A histidine on a β-strand is the most distinctive residue of this site on the target, a NUDIX hydrolase from Lentzea. The site also takes in a neighbouring strand and a loop that runs into a helix.

The target sequence is: MTEWTVHGTRRIYDSEWMSVDLDDVELPRGERFEHHVVRLPYPSTAVVVVEKDNVLLMWRHRFTTGVWGWEIPAGRLEANETAKTAALRETEEETGYRPRSIEPLITMNPLNGISNHVTHVFVGADPEKTGEHDPAEAARVEWVPLSKIPALIRKGQIPCGLTLAALTTYLTLRTT

The starting design, a 73-residue minibinder, is: GAEEFAEYIKENYPDLYEDLMEDAESLASAPGFPKEYKENLLVQLVKSDLEALGKSEEEVQLMSEYALEILDR

Computed backbone of the complex, before any changes:
Amino acid sequence: MTEWTVHGTRRIYDSEWMSVDLDDVELPRGERFEHHVVRLPYPSTAVVVVEKDNVLLMWRHRFTTGVWGWEIPAGRLEANETAKTAALRETEEETGYRPRSIEPLITMNPLNGISNHVTHVFVGADPEKTGEHDPAEAARVEWVPLSKIPALIRKGQIPCGLTLAALTTYLTLRTT
Amino acid sequence: GAEEFAEYIKENYPDLYEDLMEDAESLASAPGFPKEYKENLLVQLVKSDLEALGKSEEEVQLMSEYALEILDR
């Protein structure tokens, strides 16, 4: 009785990057209205790249929020691409490092109240430097001690929700 | 069932099959993660990868069942 019922969907905006729909929803108690939904055609990936007790972070500016912050590499899947393949490709393109192995860490819904967006997060190990980072994606790329992450959080230097969730998940679950 | 469908995936989408089996095996050997967490993670990866191929919910369930058996070995 807590599930909402979706009676139909009408598209009000469409593009190759995303669409906006109005879903005709009914609450368990019978209230009915149209709810905005942002639908993305592909999920995203992100990688916590670790070496010893350090994590690879990108210092970057986001025009959408106007802020600087530390982020892990992330990007969206392409058609007919696995999450693992996309994770390796995006990490290398953005940072110039390619992990020799990666394993799943968490899958999350970053905008679950308004969007179908899904992000698969991996842990990457044994990184190889294969090139330079993409300066369009980051001003710099640095190996940051994992022990410093709490201090960066307290300073507000990890405002990216995906990065924050991924790093805190990694730190929390590595002890169990 | 699940084994027959997994063989179909292996034959027709070998790179995807290998990626999913590597995920299942790495999760099986990962220390410090609860079993239930590993299971949920693997099922979500199977779902995303198969949906990218246009596979149905039923096909996703079959492949998930197979992958979970690999995880439990």

All structures and binding effects here are inferred by computation, not observed in experiments. Each round makes one mutation in the binder and compares the result with the best design so far.

What does Asn40Trp, in the binder's third helix, do to the starting design? It ranks higher. The starting design cannot be placed reliably on the target, whereas the mutant can, with Trp40 lying against target Thr107. The broad indole ring probably offers the strand a surface that a small, polar asparagine cannot. Trp40 is carried forward.

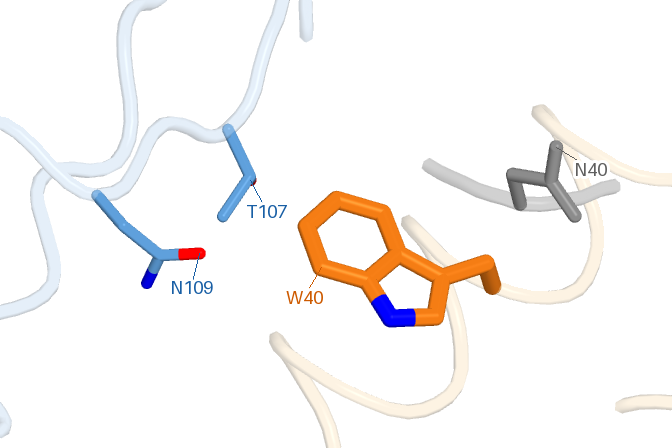
Asn40Trp near target Thr107 and Asn109, with the old side chain in gray, the new one in orange and target residues in blue. These views use one predicted model apiece and draw its polar contacts as dashes; a bond that most other predictions lack is treated as absent in the text.

How does Leu45Phe, on the same helix, fare? Predicted binding is much weaker. Leu45 nestles against target Pro104 and His120, and with phenylalanine there the binder has no dependable placement. Both side chains are hydrophobic, so the likely problem is shape: a larger, rigid ring may not fit where leucine does. Leu45 stays.

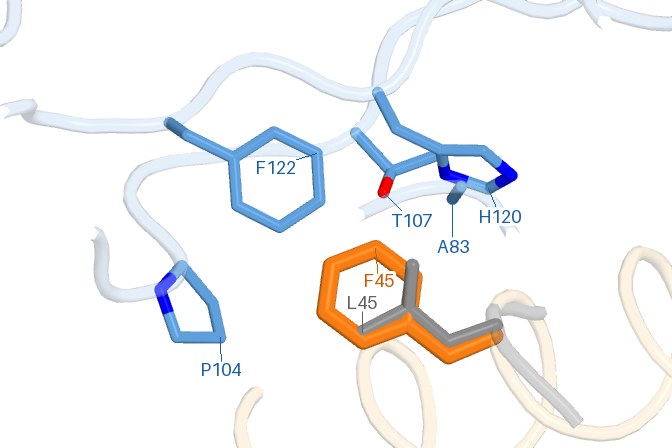
Leu45Phe with target Ala83, Pro104, Thr107, His120 and Phe122.

What happens with Ser48Tyr, one turn further along? The design ranks far lower. Ser48 sits against target His120 and forms a hydrogen bond with it, while the tyrosine variant yields no reliable model of the complex. Tyrosine also has a hydroxyl, but carries it beyond a bulky ring, probably too far out for such a close approach. Serine is retained.

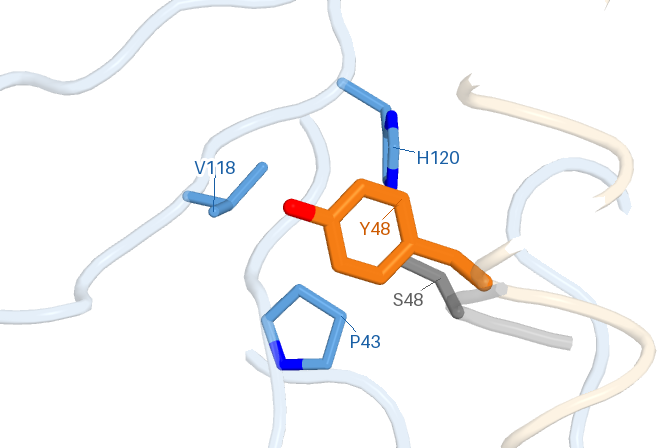
Ser48Tyr with target Pro43, Val118 and His120.

Does Ala52Lys, near the end of the third helix, change the prediction? Predicted affinity is much lower. The backbone of Ala52 hydrogen-bonds to the backbone of target Asn80, and with lysine the binder's position becomes uncertain. A bond between backbones brings the chains close together, which may leave little room for a long, charged side chain. Ala52 remains.

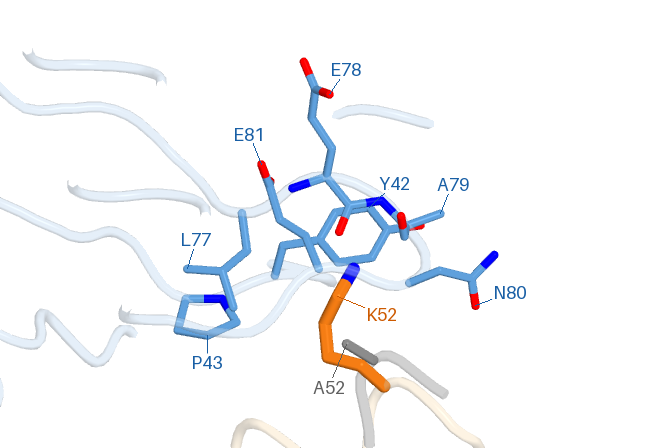
Ala52Lys with target Tyr42, Pro43 and the stretch from Leu77 to Glu81.

What follows from Asp15Lys, a charge reversal in the binder's second helix? The predicted effect is positive. Asp15 has no consistent contact with the target, and Lys15 only grazes target Thr85, so the contacts do not explain the gain. One possibility is that a positive charge eases repulsion in this very acidic binder. Lys15 joins Trp40 in the best design so far.

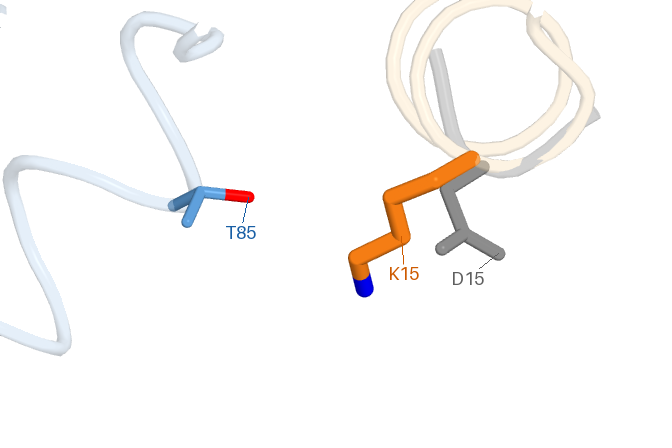
Asp15Lys beside target Thr85.

How does Asp19His, a turn along the second helix, compare? It ranks about the same. Asp19 hydrogen-bonds to target Thr82 and rests against Lys84. Histidine keeps both interactions and adds contact with target Thr85, while binder Ser26 comes up against target Glu103. A negative charge therefore seems dispensable at position 19, but the added contacts bring no clear benefit, and Asp19 stays.

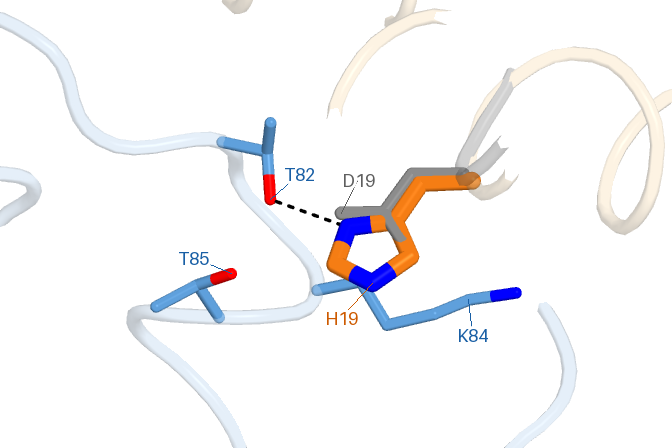
Asp19His with target Thr82, Lys84 and Thr85.

What is the effect of Tyr37Phe, which removes a hydroxyl from the third helix? The mutant is expected to be a much weaker binder. Tyr37 hydrogen-bonds to the backbone of target Thr107. Phenylalanine cannot make that bond and leans on target Ile106 instead. Since the two side chains differ only by the hydroxyl, the bond appears to be worth much more than the replacement hydrophobic contact. Tyr37 is kept.

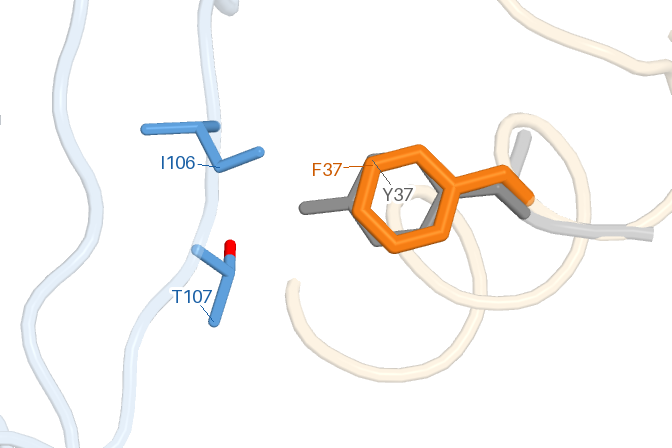
Tyr37Phe with target Ile106 and Thr107.

Where does Leu16Thr, in the second helix, leave the design? Predicted binding is stronger. Leucine and threonine both lie against target Thr82, so no new contact accounts for the difference. A smaller, partly polar side chain may simply be a better neighbour for that polar loop residue. Thr16 is carried forward with Lys15 and Trp40.

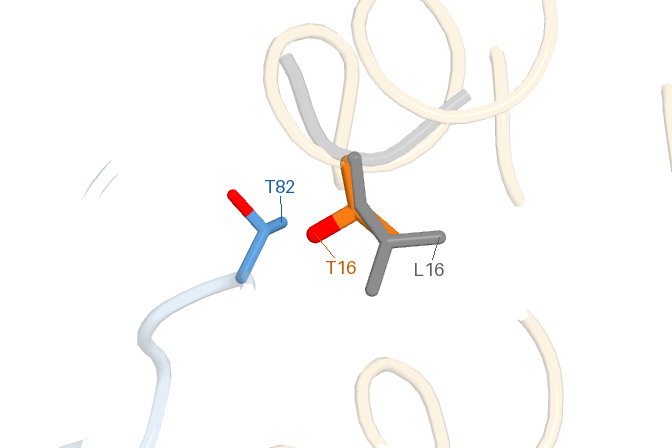
Leu16Thr beside target Thr82.

What comes of Asp49Ser, in the third helix? It ranks lower. Like aspartate, serine touches target Thr82 and hydrogen-bonds to the backbone of Ala83, and binder Ser26 even gains contact with target Glu103. The contacts alone leave the decline unexplained. Target Ala83 lies at the start of a helix, however, where exposed backbone NH groups often favor a carboxylate, so a neutral hydroxyl may be a poorer partner. Asp49 stays.

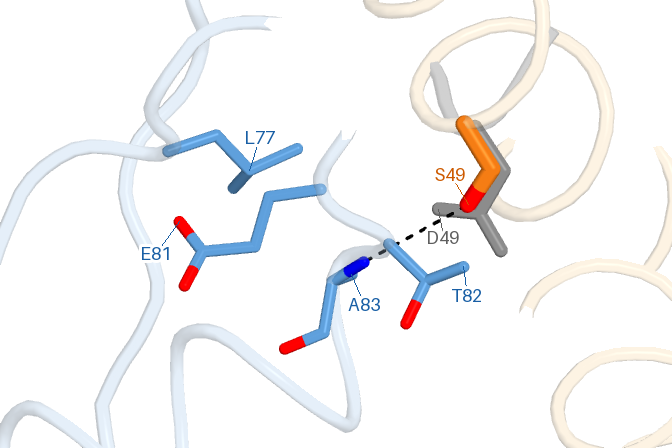
Asp49Ser with target Leu77, Glu81, Thr82 and Ala83.

How does the third helix respond to Ser48Phe? Predicted affinity is far lower. Serine's hydrogen bond to target His120 is no longer possible, and the complex cannot be modelled with confidence. Tyrosine and phenylalanine fare alike here, which points to their shared aromatic bulk, together with the loss of a closely placed hydroxyl, as the probable cause. Ser48 is kept.

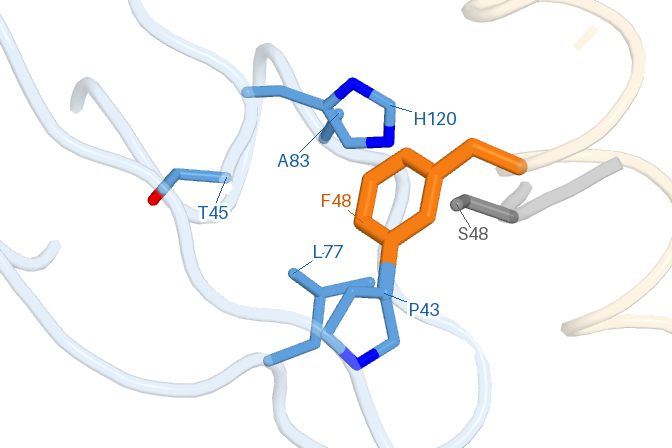
Ser48Phe with target Pro43, Thr45, Leu77, Ala83 and His120.

Does Leu41Ile, which moves a side-chain branch in the third helix, make a difference? Predicted binding is essentially unchanged. Leu41 rests on target Ile106, whereas isoleucine only brushes the strand from Pro104 to Thr107. Exchanging a firm contact for lighter, more scattered ones seems to be an even trade. The best design so far keeps leucine after this round.

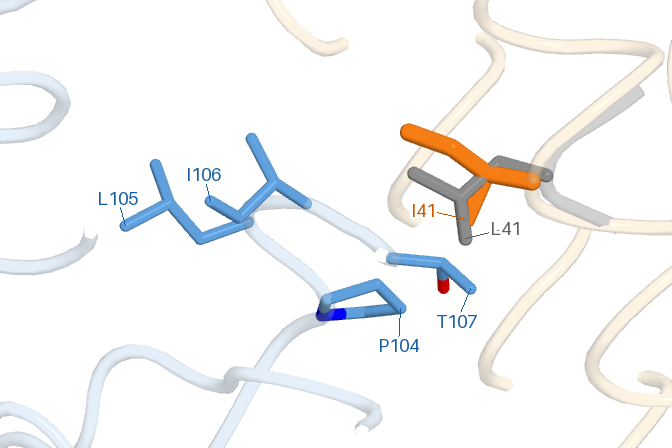
Leu41Ile with target Pro104, Leu105, Ile106 and Thr107.

What does Ser26Val do in the second helix? The predicted effect is negative. Ser26 only skims target Glu103 and Pro104. Valine makes fuller contact with Glu103, and binder Leu41 now reaches target Pro104, but binder Tyr37 loses its hydrogen bond to the backbone of target Thr107. The larger side chain may shift the binder enough to cost it a bond that already looked valuable in the Tyr37Phe round. Ser26 remains.

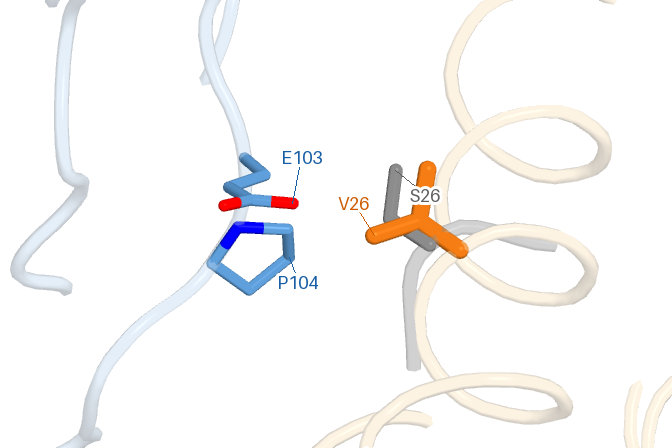
Ser26Val with target Glu103 and Pro104.

How about Asp19Glu, which lengthens a second-helix side chain by one carbon? The design ranks far lower. In the best design so far, Asp19 hydrogen-bonds to target Thr82 and Thr85 and lies against Thr82 and Lys84. Glutamate does all the same things, so the contacts give no explanation. Size alone is an unlikely cause, since histidine was tolerated in an earlier design; holding a more flexible side chain in place may be costly. Aspartate is retained.

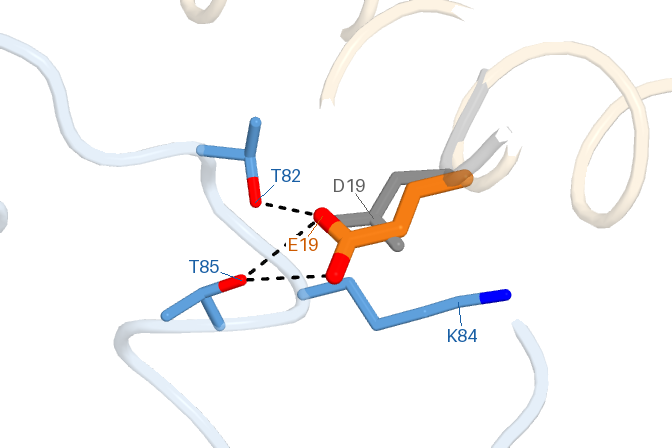
Asp19Glu with target Thr82, Lys84 and Thr85.

What happens when Ser26Trp puts a large ring on the second helix? This variant is expected to be a weaker binder. Tryptophan presses on target Glu103 and Pro104, which serine hardly reaches. Binder Leu41 gains contact with that proline, but binder Leu27 loses it. As with valine, extra bulk at position 26 seems to buy local contact at the expense of an existing interaction. Serine stays.

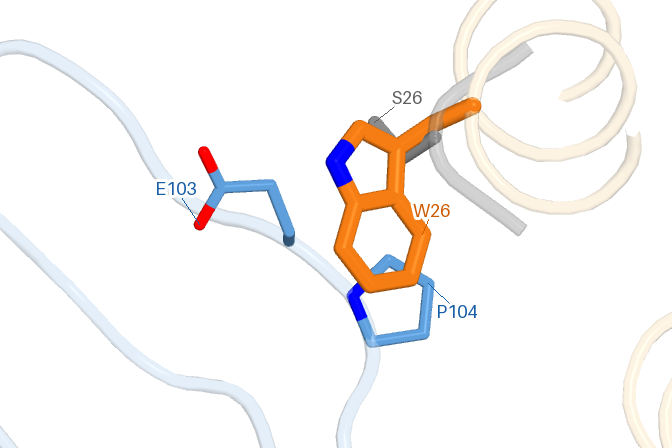
Ser26Trp with target Glu103 and Pro104.

How does Asp23Glu, also in the second helix, turn out? Predicted binding is much weaker. Asp23 forms a salt bridge with target Lys84 and touches Pro104. Glutamate keeps the proline contact but loses the salt bridge, which is the likely reason for the drop. The charge is the same, yet the longer side chain apparently puts it out of position. Asp23 is kept.

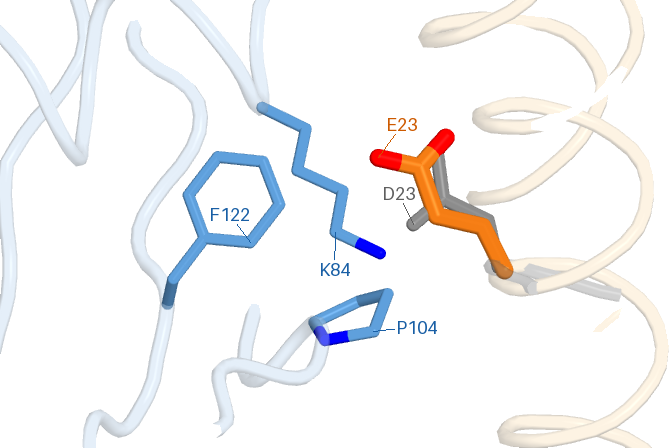
Asp23Glu with target Lys84, Pro104 and Phe122.

What is the result of Leu41His, in the third helix? Predicted affinity is higher. Where leucine lies against target Ile106 alone, histidine spans Pro104, Ile106 and Thr107 and hydrogen-bonds to Thr107. Elsewhere, binder Ser26 gains contact with target Glu103, and binder Phe33 with target Ile106. Isoleucine brushed the same strand without benefit, so the gain plausibly comes from a ring that offers both closer contact and a polar nitrogen. His41 is carried forward.

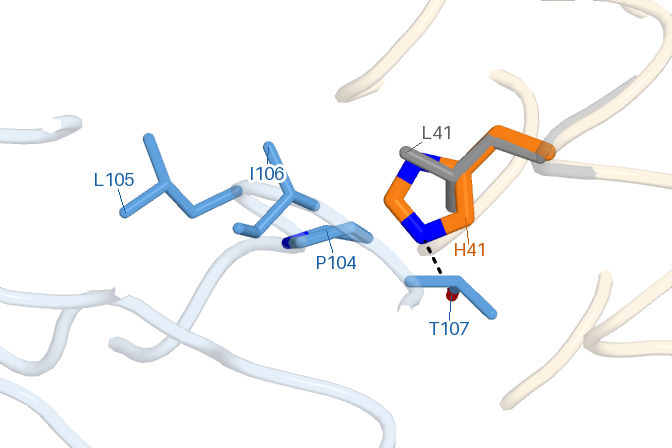
Leu41His with target Pro104, Leu105, Ile106 and Thr107.

The best design overall combines Asp15Lys, Leu16Thr, Asn40Trp and Leu41His. It ranks far higher than the starting design, and its interface is predicted with confidence.

Its sequence is: GAEEFAEYIKENYPKTYEDLMEDAESLASAPGFPKEYKEWHLVQLVKSDLEALGKSEEEVQLMSEYALEILDR

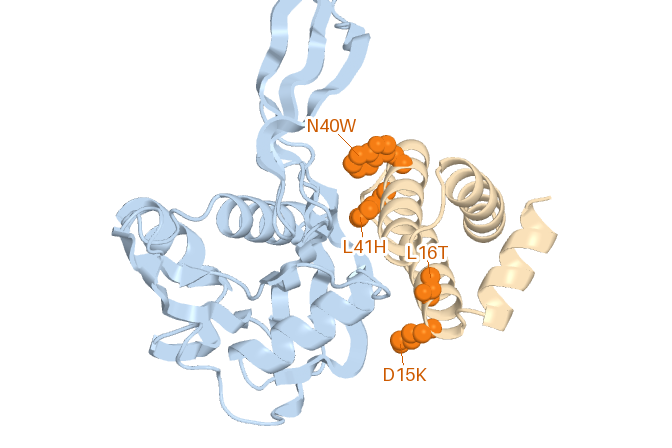
The whole final complex, with the target in pale blue, the binder in pale orange and the side chains that differ from the start as orange spheres.

For this target, the predictions favor a binder that engages the site with two helices. Along the target strand from Pro104 to Thr107, they favor rings on the binder's third helix: Tyr37 with its hydroxyl bonded to the backbone, Trp40 as a broad surface, and His41 for both contact and a hydrogen bond. Near target His120 and the loop around Asn80, they favor more compact binder residues: an aliphatic Leu45, a small hydrogen-bonding Ser48, an acidic Asp49 and a small Ala52.

On the binder's second helix, Glu22 and Asp23 form modelled salt bridges with target Lys84, and position 19 hydrogen-bonds to target Thr82, with aspartate or histidine serving about equally well. Lysine at 15 and threonine at 16 are preferred for less certain reasons. The predictions argue against added bulk at binder positions 26, 45, 48 and 52, against removing the Tyr37 hydroxyl or trading Asp49 for serine, and against lengthening Asp19 or Asp23 to glutamate.